Binder design against a Thermoplasmata archaeon methyltransferase

A leucine just past the end of an exposed strand marked this site on a methyltransferase from a Thermoplasmata archaeon. The starting design, a 73-residue minibinder, met it with both a strand and a helix. Every structure and binding outcome described here was computed, and none was measured.

Target, possibly one domain of the protein: MKIDTSIKIKVNSGVYPPSEDSYLLIECIDIGKEKVLEIGTGTGIIALHAAKSGADDVTAVDKNQKAVKNARENAEKNGINIDIKQSDLFSNVDGMFDVIIFNPPYLPSDKMEEAWEGGEEGIEITKKFLEDAARHLNPGGRIYIVLSTL

Starting binder: MDIYFVTPPIRIEDDEDLARAIAFVERVQAYLRMIDEDPELGGKSPEETREDLEAIVREYEAAIAAAEARRNR

Predicted complex (target, then binder):
Amino acid sequence: MKIDTSIKIKVNSGVYPPSEDSYLLIECIDIGKEKVLEIGTGTGIIALHAAKSGADDVTAVDKNQKAVKNARENAEKNGINIDIKQSDLFSNVDGMFDVIIFNPPYLPSDKMEEAWEGGEEGIEITKKFLEDAARHLNPGGRIYIVLSTL
Amino acid sequence: MDIYFVTPPIRIEDDEDLARAIAFVERVQAYLRMIDEDPELGGKSPEETREDLEAIVREYEAAIAAAEARRNR
Repeated sequence: MKIDTSIKIKVNSGVYPPSEDSYLLIECIDIGKEKVLEIGTGTGIIALHAAKSGADDVTAVDKNQKAVKNARENAEKNGINIDIKQSDLFSNVDGMFDVIIFNPPYLPSDKMEEAWEGGEEGIEITKKFLEDAARHLNPGGRIYIVLSTL
Repeated sequence: MDIYFVTPPIRIEDDEDLARAIAFVERVQAYLRMIDEDPELGGKSPEETREDLEAIVREYEAAIAAAEARRNR
């Protein structure tokens, strides 16, 4: 997708801000007239770009209710209509999609000592995502997994 | 299902970047092990998914080695 500098993003306290990774992900993903799901939407920046690029339907979810509220505010501010709701992976996701965008959380080391805690937990979350994703993916559909949240 | 990995351009400018790059390689190796144990998680072409991840590891390892060489000057 093309980065659209007219899209205005407010970042609320406790929400992961747009980063270099966010903008690179936007550029790497091509969205046509497709049904799109984003898991881990944060401020909504990627979902808003997908909708403005001509997606047929955009659903954006996050486990963090602060992110859901922030993304809704940003969608309203930009006059962009997307379905934004709280979900733990697919727990509150209905229907089928052509494109699923997943940014798995690489937790700051909440135990602060071991990348394997975040790494193993990140792998377990990615495994759970992949096990469930096929049920929500239309034939010929595709998944984008973000590998870095540095 | 078709799986595409999205990674940012590699930039290692300081010790914090270097530590993050090393941790990132460890995470990608964990993905490789996950696919080895359960190829269905690699999508319709687990071998292609594995090759894509291995290419990412090689690129990062080269960048880490270059950054370490700069640090030792």

That leucine was the target's L147. The binder's strand paired with target residues I143, I145 and L147, while its first helix lay across target I123, T126 and K127. Each design was made from, and compared with, the best so far, called the parent.

The first design combined Y4L and V6W in the binder's strand, where Y4 had rested against target R142 and Y144, and V6 against L25, C28 and Y144. Predicted binding was essentially unchanged. L4 gave up R142, while W6 left Y144 and added target D21, L24 and V146. Both kept their backbone hydrogen bonds, which may have mattered more than side-chain size.

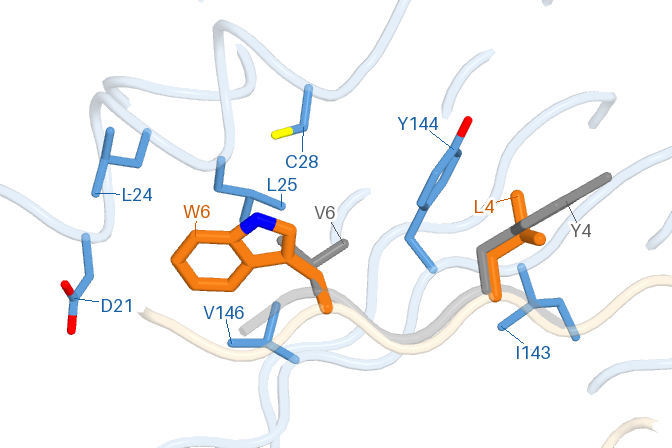
V6W and Y4L near target L24, L25, C28 and Y144, with old side chains gray, new ones orange and target residues blue. These views use one predicted model apiece and draw its polar contacts as dashes; the text counts only contacts that most of the models share.

A55G removed a methyl group from the binder's second helix, at a position with no steady target contact. The design ranked about level with the parent. G55 also stayed clear of the target, and a new contact between binder R27 and target G119 brought no evident benefit.

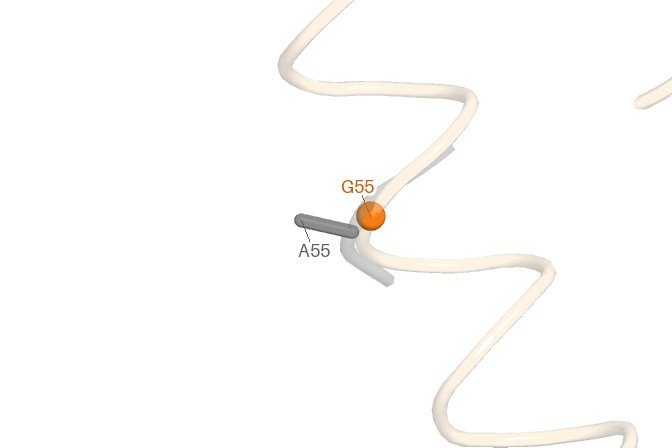
A55G, with no target residue close enough to be drawn.

D2N took the charge off a strand residue that lay against target R142 and bonded to the backbone of I143. Computed binding held steady. N2 kept both contacts and added a backbone bond to target G141. Elsewhere, binder V6 lost target Y144 and binder R11 lost its salt bridge to E20, suggesting that neither that bridge nor an acid at position 2 was essential.

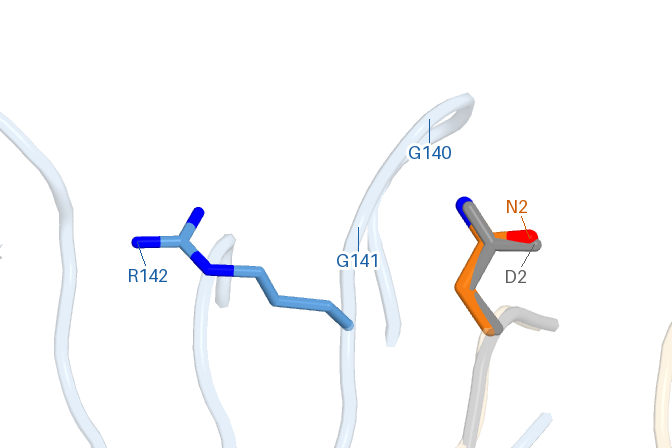
D2N beside target G140, G141 and R142.

Next, V6W was paired with M34S. Binder V6 had sat against target L25, C28 and Y144, and M34, in the first helix, against I123 and K127. The pair underperformed in silico. W6 made the same contacts as before, but S34 only grazed its two partners. Since W6 had been tolerated alongside Y4L, the loss of methionine's long nonpolar chain was the likelier cause, though it was never tested alone.

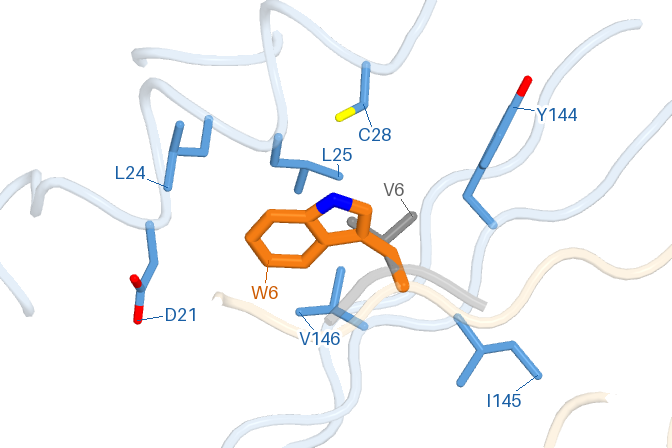
V6W among target D21, L24, L25, C28 and V146.

V6T, R11L and F24Y came together, altering the valine on target L25, C28 and Y144, the loop arginine bridging to E20, and the helix phenylalanine on L147 and S148. Predicted binding was reduced. T6 kept only its backbone bonds and L11 had no steady partner, although Y24 added target T149 and a hydrogen bond to the L147 backbone. A hydroxyl may have suited the nonpolar patch at position 6 poorly, but no swap could be singled out.

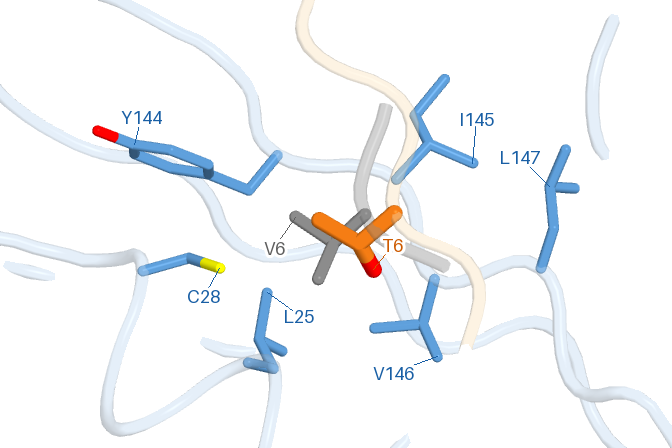
V6T near target L25, C28 and Y144.

T7S shortened a binder loop residue that touched target L147, while Y60W enlarged a second-helix residue with no steady target contact. The result was a predicted gain, and both swaps entered the parent. W60 reached target T149, S7 merely brushed L147, and binder P8 moved from target D21 to L147. The larger ring may have extended the interface, or the smaller serine may have let the loop settle.

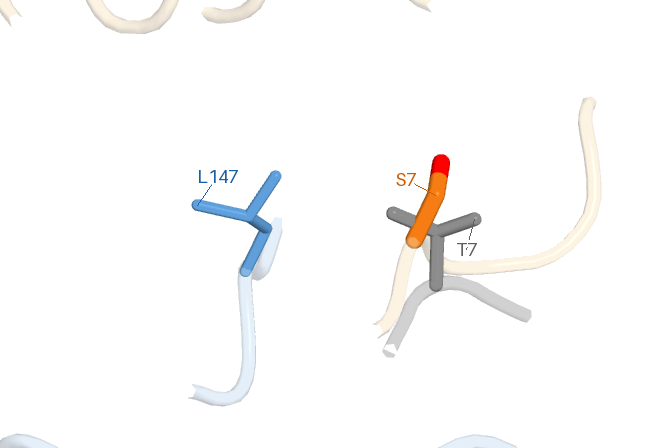
T7S beside target L147.

V6A trimmed the binder valine that met target L25, C28 and Y144. Computed binding hardly moved. A6 lost those contacts but touched target V146 and kept its backbone bonds to I145 and L147, again suggesting that this position worked mainly through its backbone.

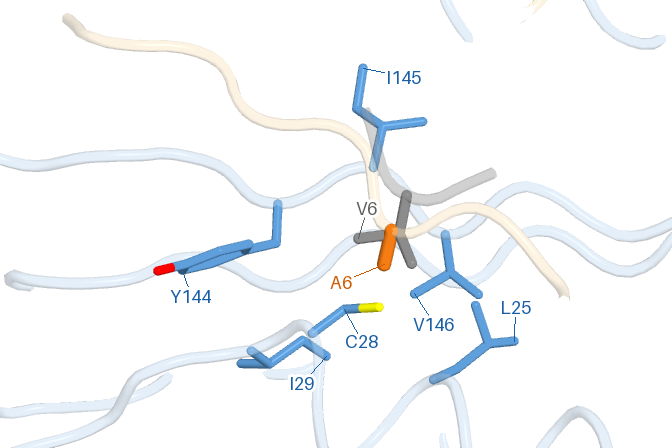
V6A near target L25, C28, Y144 and V146.

Another design carried I3M, F5M and F24V. In the binder, I3 had touched target I145, F5 both I145 and L147, and F24 the stretch from L147 to T149. Computed binding went down sharply. M3 shifted to target L130 and M5 kept the old partners, but V24 made only glancing contact with Y106 and S148. Removing two aromatic rings around L147 plausibly loosened the packing, though the swaps could not be separated.

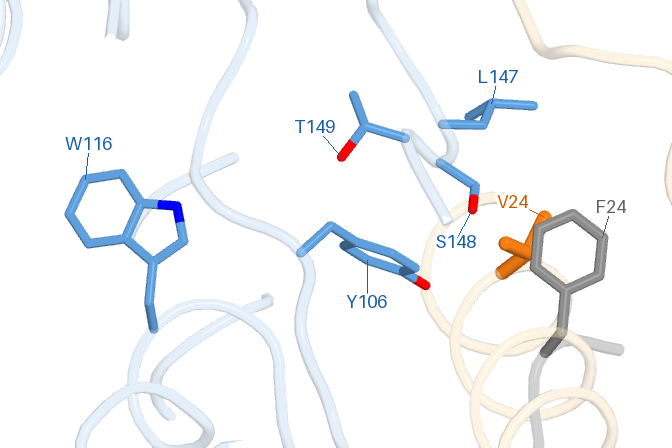
F24V near target Y106, L147, S148 and T149.

D2L and R11P replaced two charged binder residues. D2 had lain against target R142 and bonded to the backbones of G141 and I143, and R11 had bridged to E20. This design ranked worse. L2 kept only the I143 bond, and P11 had no steady contact. The bridge had vanished harmlessly under D2N, so a frayed strand end or a loop constrained by proline seemed likelier explanations.

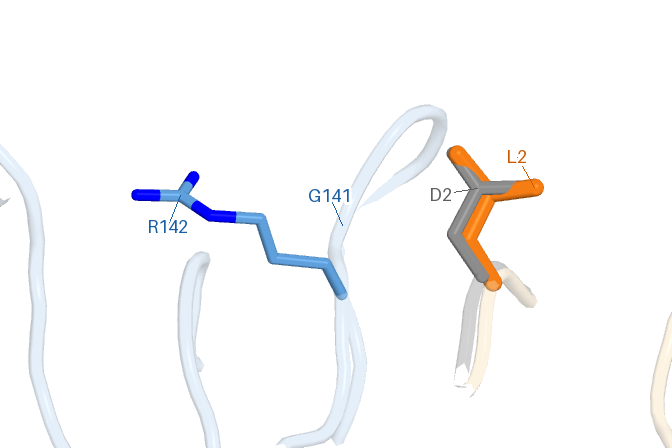
D2L beside target G141 and R142.

R20V changed a residue in the binder's first helix that only skimmed target T149. There was no clear predicted gain or loss. V20 made firmer contact with T149, apparently too small a change to count.

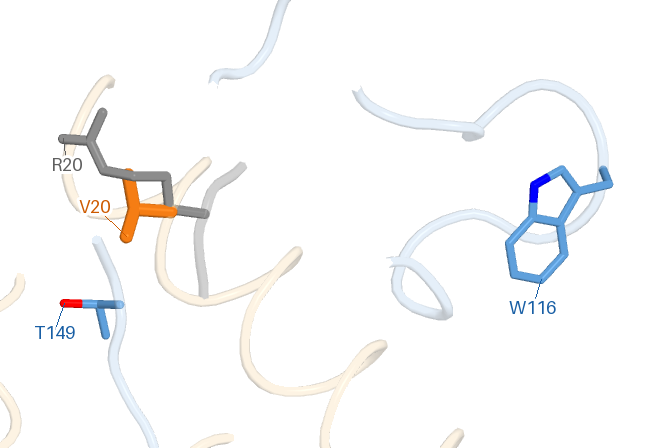
R20V near target W116 and T149.

A19P put proline into the same helix, where the alanine had no steady target contact. Predicted binding stayed about the same. P19 made no steady contact either, and probably sat close enough to the start of the helix for its ring to be tolerated.

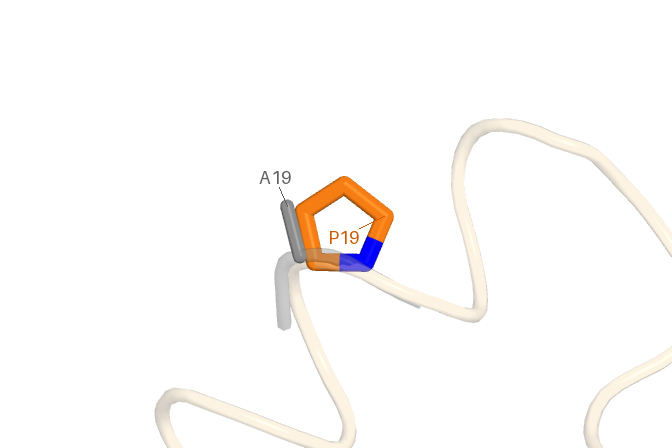
A19P, with no target residue within drawing range.

I56K introduced a charge in the binder's second helix, at a residue in marginal contact with target L147. The design performed much like the parent in silico. K56 remained marginal, and its flexible chain could presumably turn the charge toward solvent.

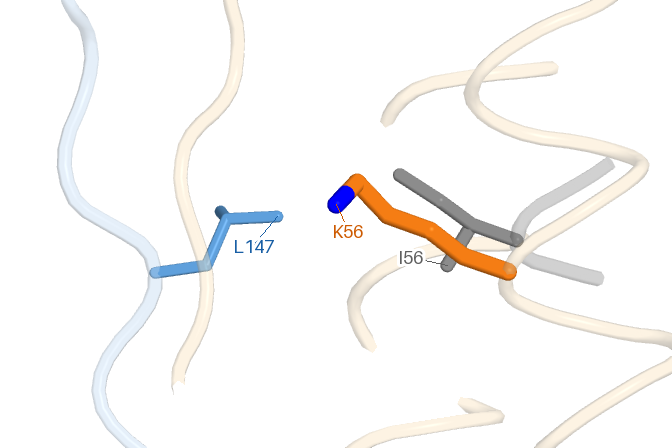
I56K near target L147.

M1K, I3E and R27E were then made together. Binder M1 had nestled against target A134, L137 and I143, I3 against I145, and R27 against Y106, with a hydrogen bond to the S148 backbone. The predicted loss was large. The binder could not be placed reliably, so its new contacts were unknown. Charges on a nonpolar surface were a plausible cause, as was glutamate's inability to donate arginine's hydrogen bond.

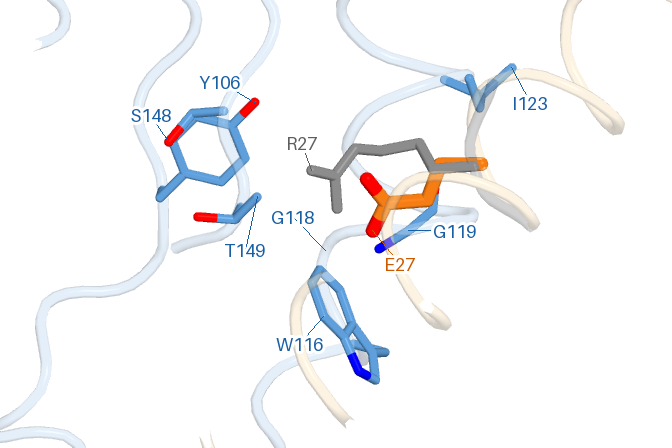
R27E, with the variant laid onto the earlier design's pose, near target Y106, I123 and S148.

L41P altered a binder loop residue that lay across K127, L130 and E131 on a target helix. Computed binding went down. P41 had no steady target contact, probably because proline lacked leucine's reach and restricted the loop.

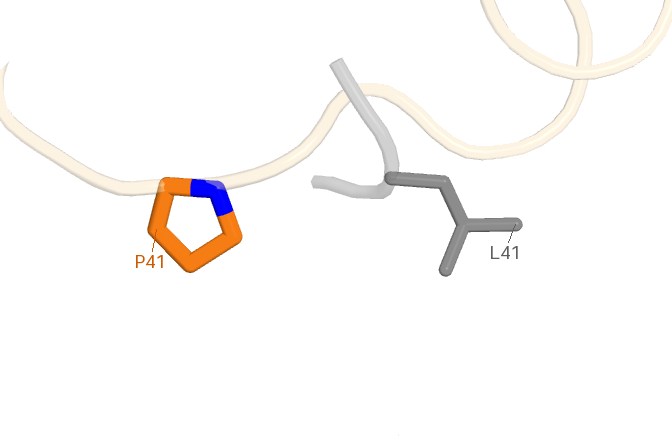
L41P, with the old binder laid onto the new pose and no target residue close enough to be drawn.

I3V removed one carbon from the binder strand residue touching target I145. The design outperformed the parent in silico and replaced it. V3 contacted target L130 instead, even as binder R11 lost its salt bridge and binder D38 came close to the like-charged target E131. M3 had also reached L130 in a design that ranked far worse, so that contact alone was no guarantee. The compact, strand-favoring valine may simply have fitted better.

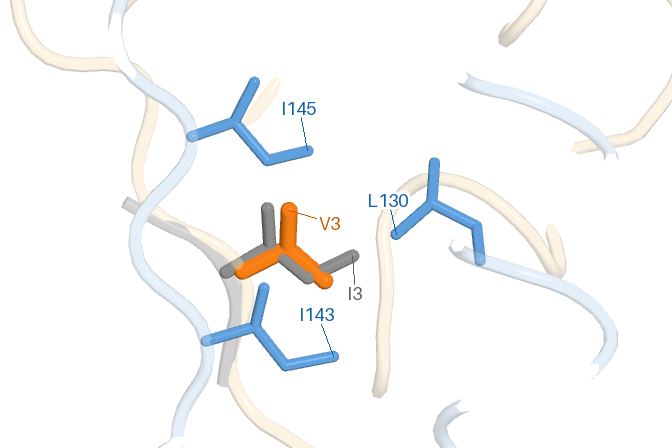
I3V among target L130, I143 and I145.

D2E, Q29K and E54R followed. Binder D2 had touched target R142 and bonded to the G141 and I143 backbones, while Q29 and E54, one in each helix, had no steady target contact. Predicted binding was improved, and all three were carried forward. E2 kept the backbone bonds but left R142, and K29 and R54 stayed off the target. Binder P9 regained target L24, and R11 its bridge to E20. The swapped residues' own contacts did not explain the gain.

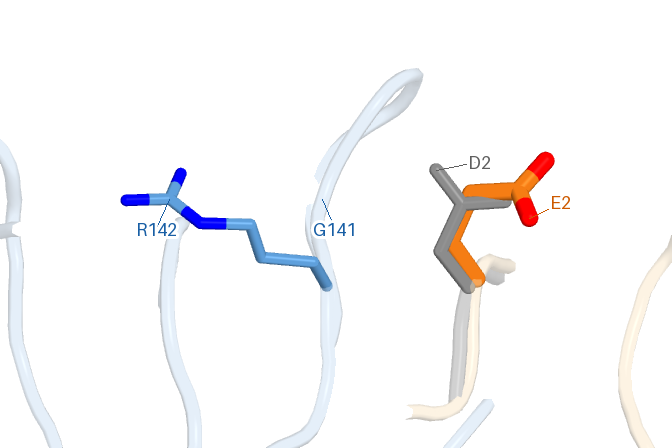
D2E beside target G141 and R142.

L41I moved the branch point of the binder leucine that touched target K127 and L130. It ranked worse than the parent. I41 held K127 but lost L130. As with proline, the inference was that this loop needed leucine's shape to reach L130, and that being nonpolar was not enough.

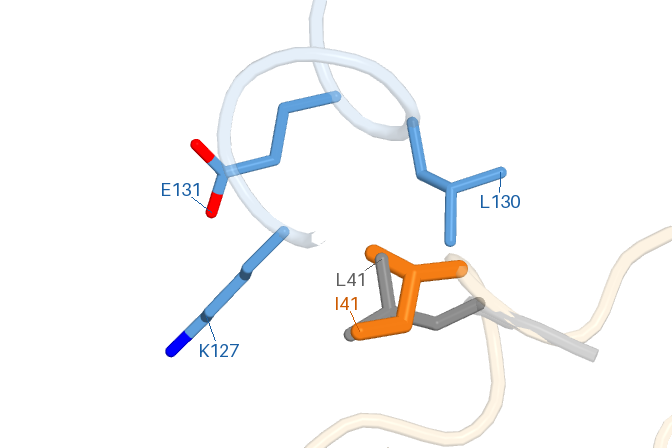
L41I near target K127, L130 and E131.

The best design overall carried D2E, I3V, T7S, Q29K, E54R and Y60W. It ranked far better than the start, and its interface was predicted with confidence.

Final binder: MEVYFVSPPIRIEDDEDLARAIAFVERVKAYLRMIDEDPELGGKSPEETREDLRAIVREWEAAIAAAEARRNR

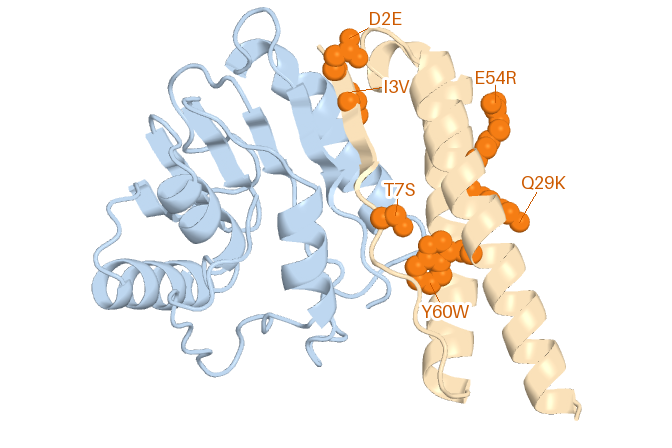
The final complex, with the target pale blue, the binder pale orange and side chains that differ from the start as orange spheres.

The predictions favored a binder strand whose positions 2, 4 and 6 made backbone hydrogen bonds along target G141, I143, I145 and L147. Side chains there had some freedom: position 2 accepted aspartate, asparagine or glutamate, and position 6 ranged from alanine to tryptophan. Nonpolar residues lay alongside, with binder M1 on target A134, L137 and I143, and valine preferred over isoleucine at position 3.

Around target L147, the favored designs kept binder F5, F24 and Y31, the last also hydrogen bonding to target T126. Binder R27 bonded to the target's S148 backbone, and W60, which arrived with S7, reached T149. The target's helix was best served by binder M34 on I123 and K127, and specifically leucine at 41 on K127 and L130. The salt bridge from binder R11 appeared optional, and positions 19, 20, 55 and 56 tolerated the swaps tried.

The clearest thing to avoid, by these predictions, was proline or isoleucine at binder position 41. On the weaker evidence of combined swaps, they also disfavored charges at 1 and 3, an acid at 27, loss of the rings at 5 and 24, serine at 34, threonine at 6, and leucine at 2 with proline at 11.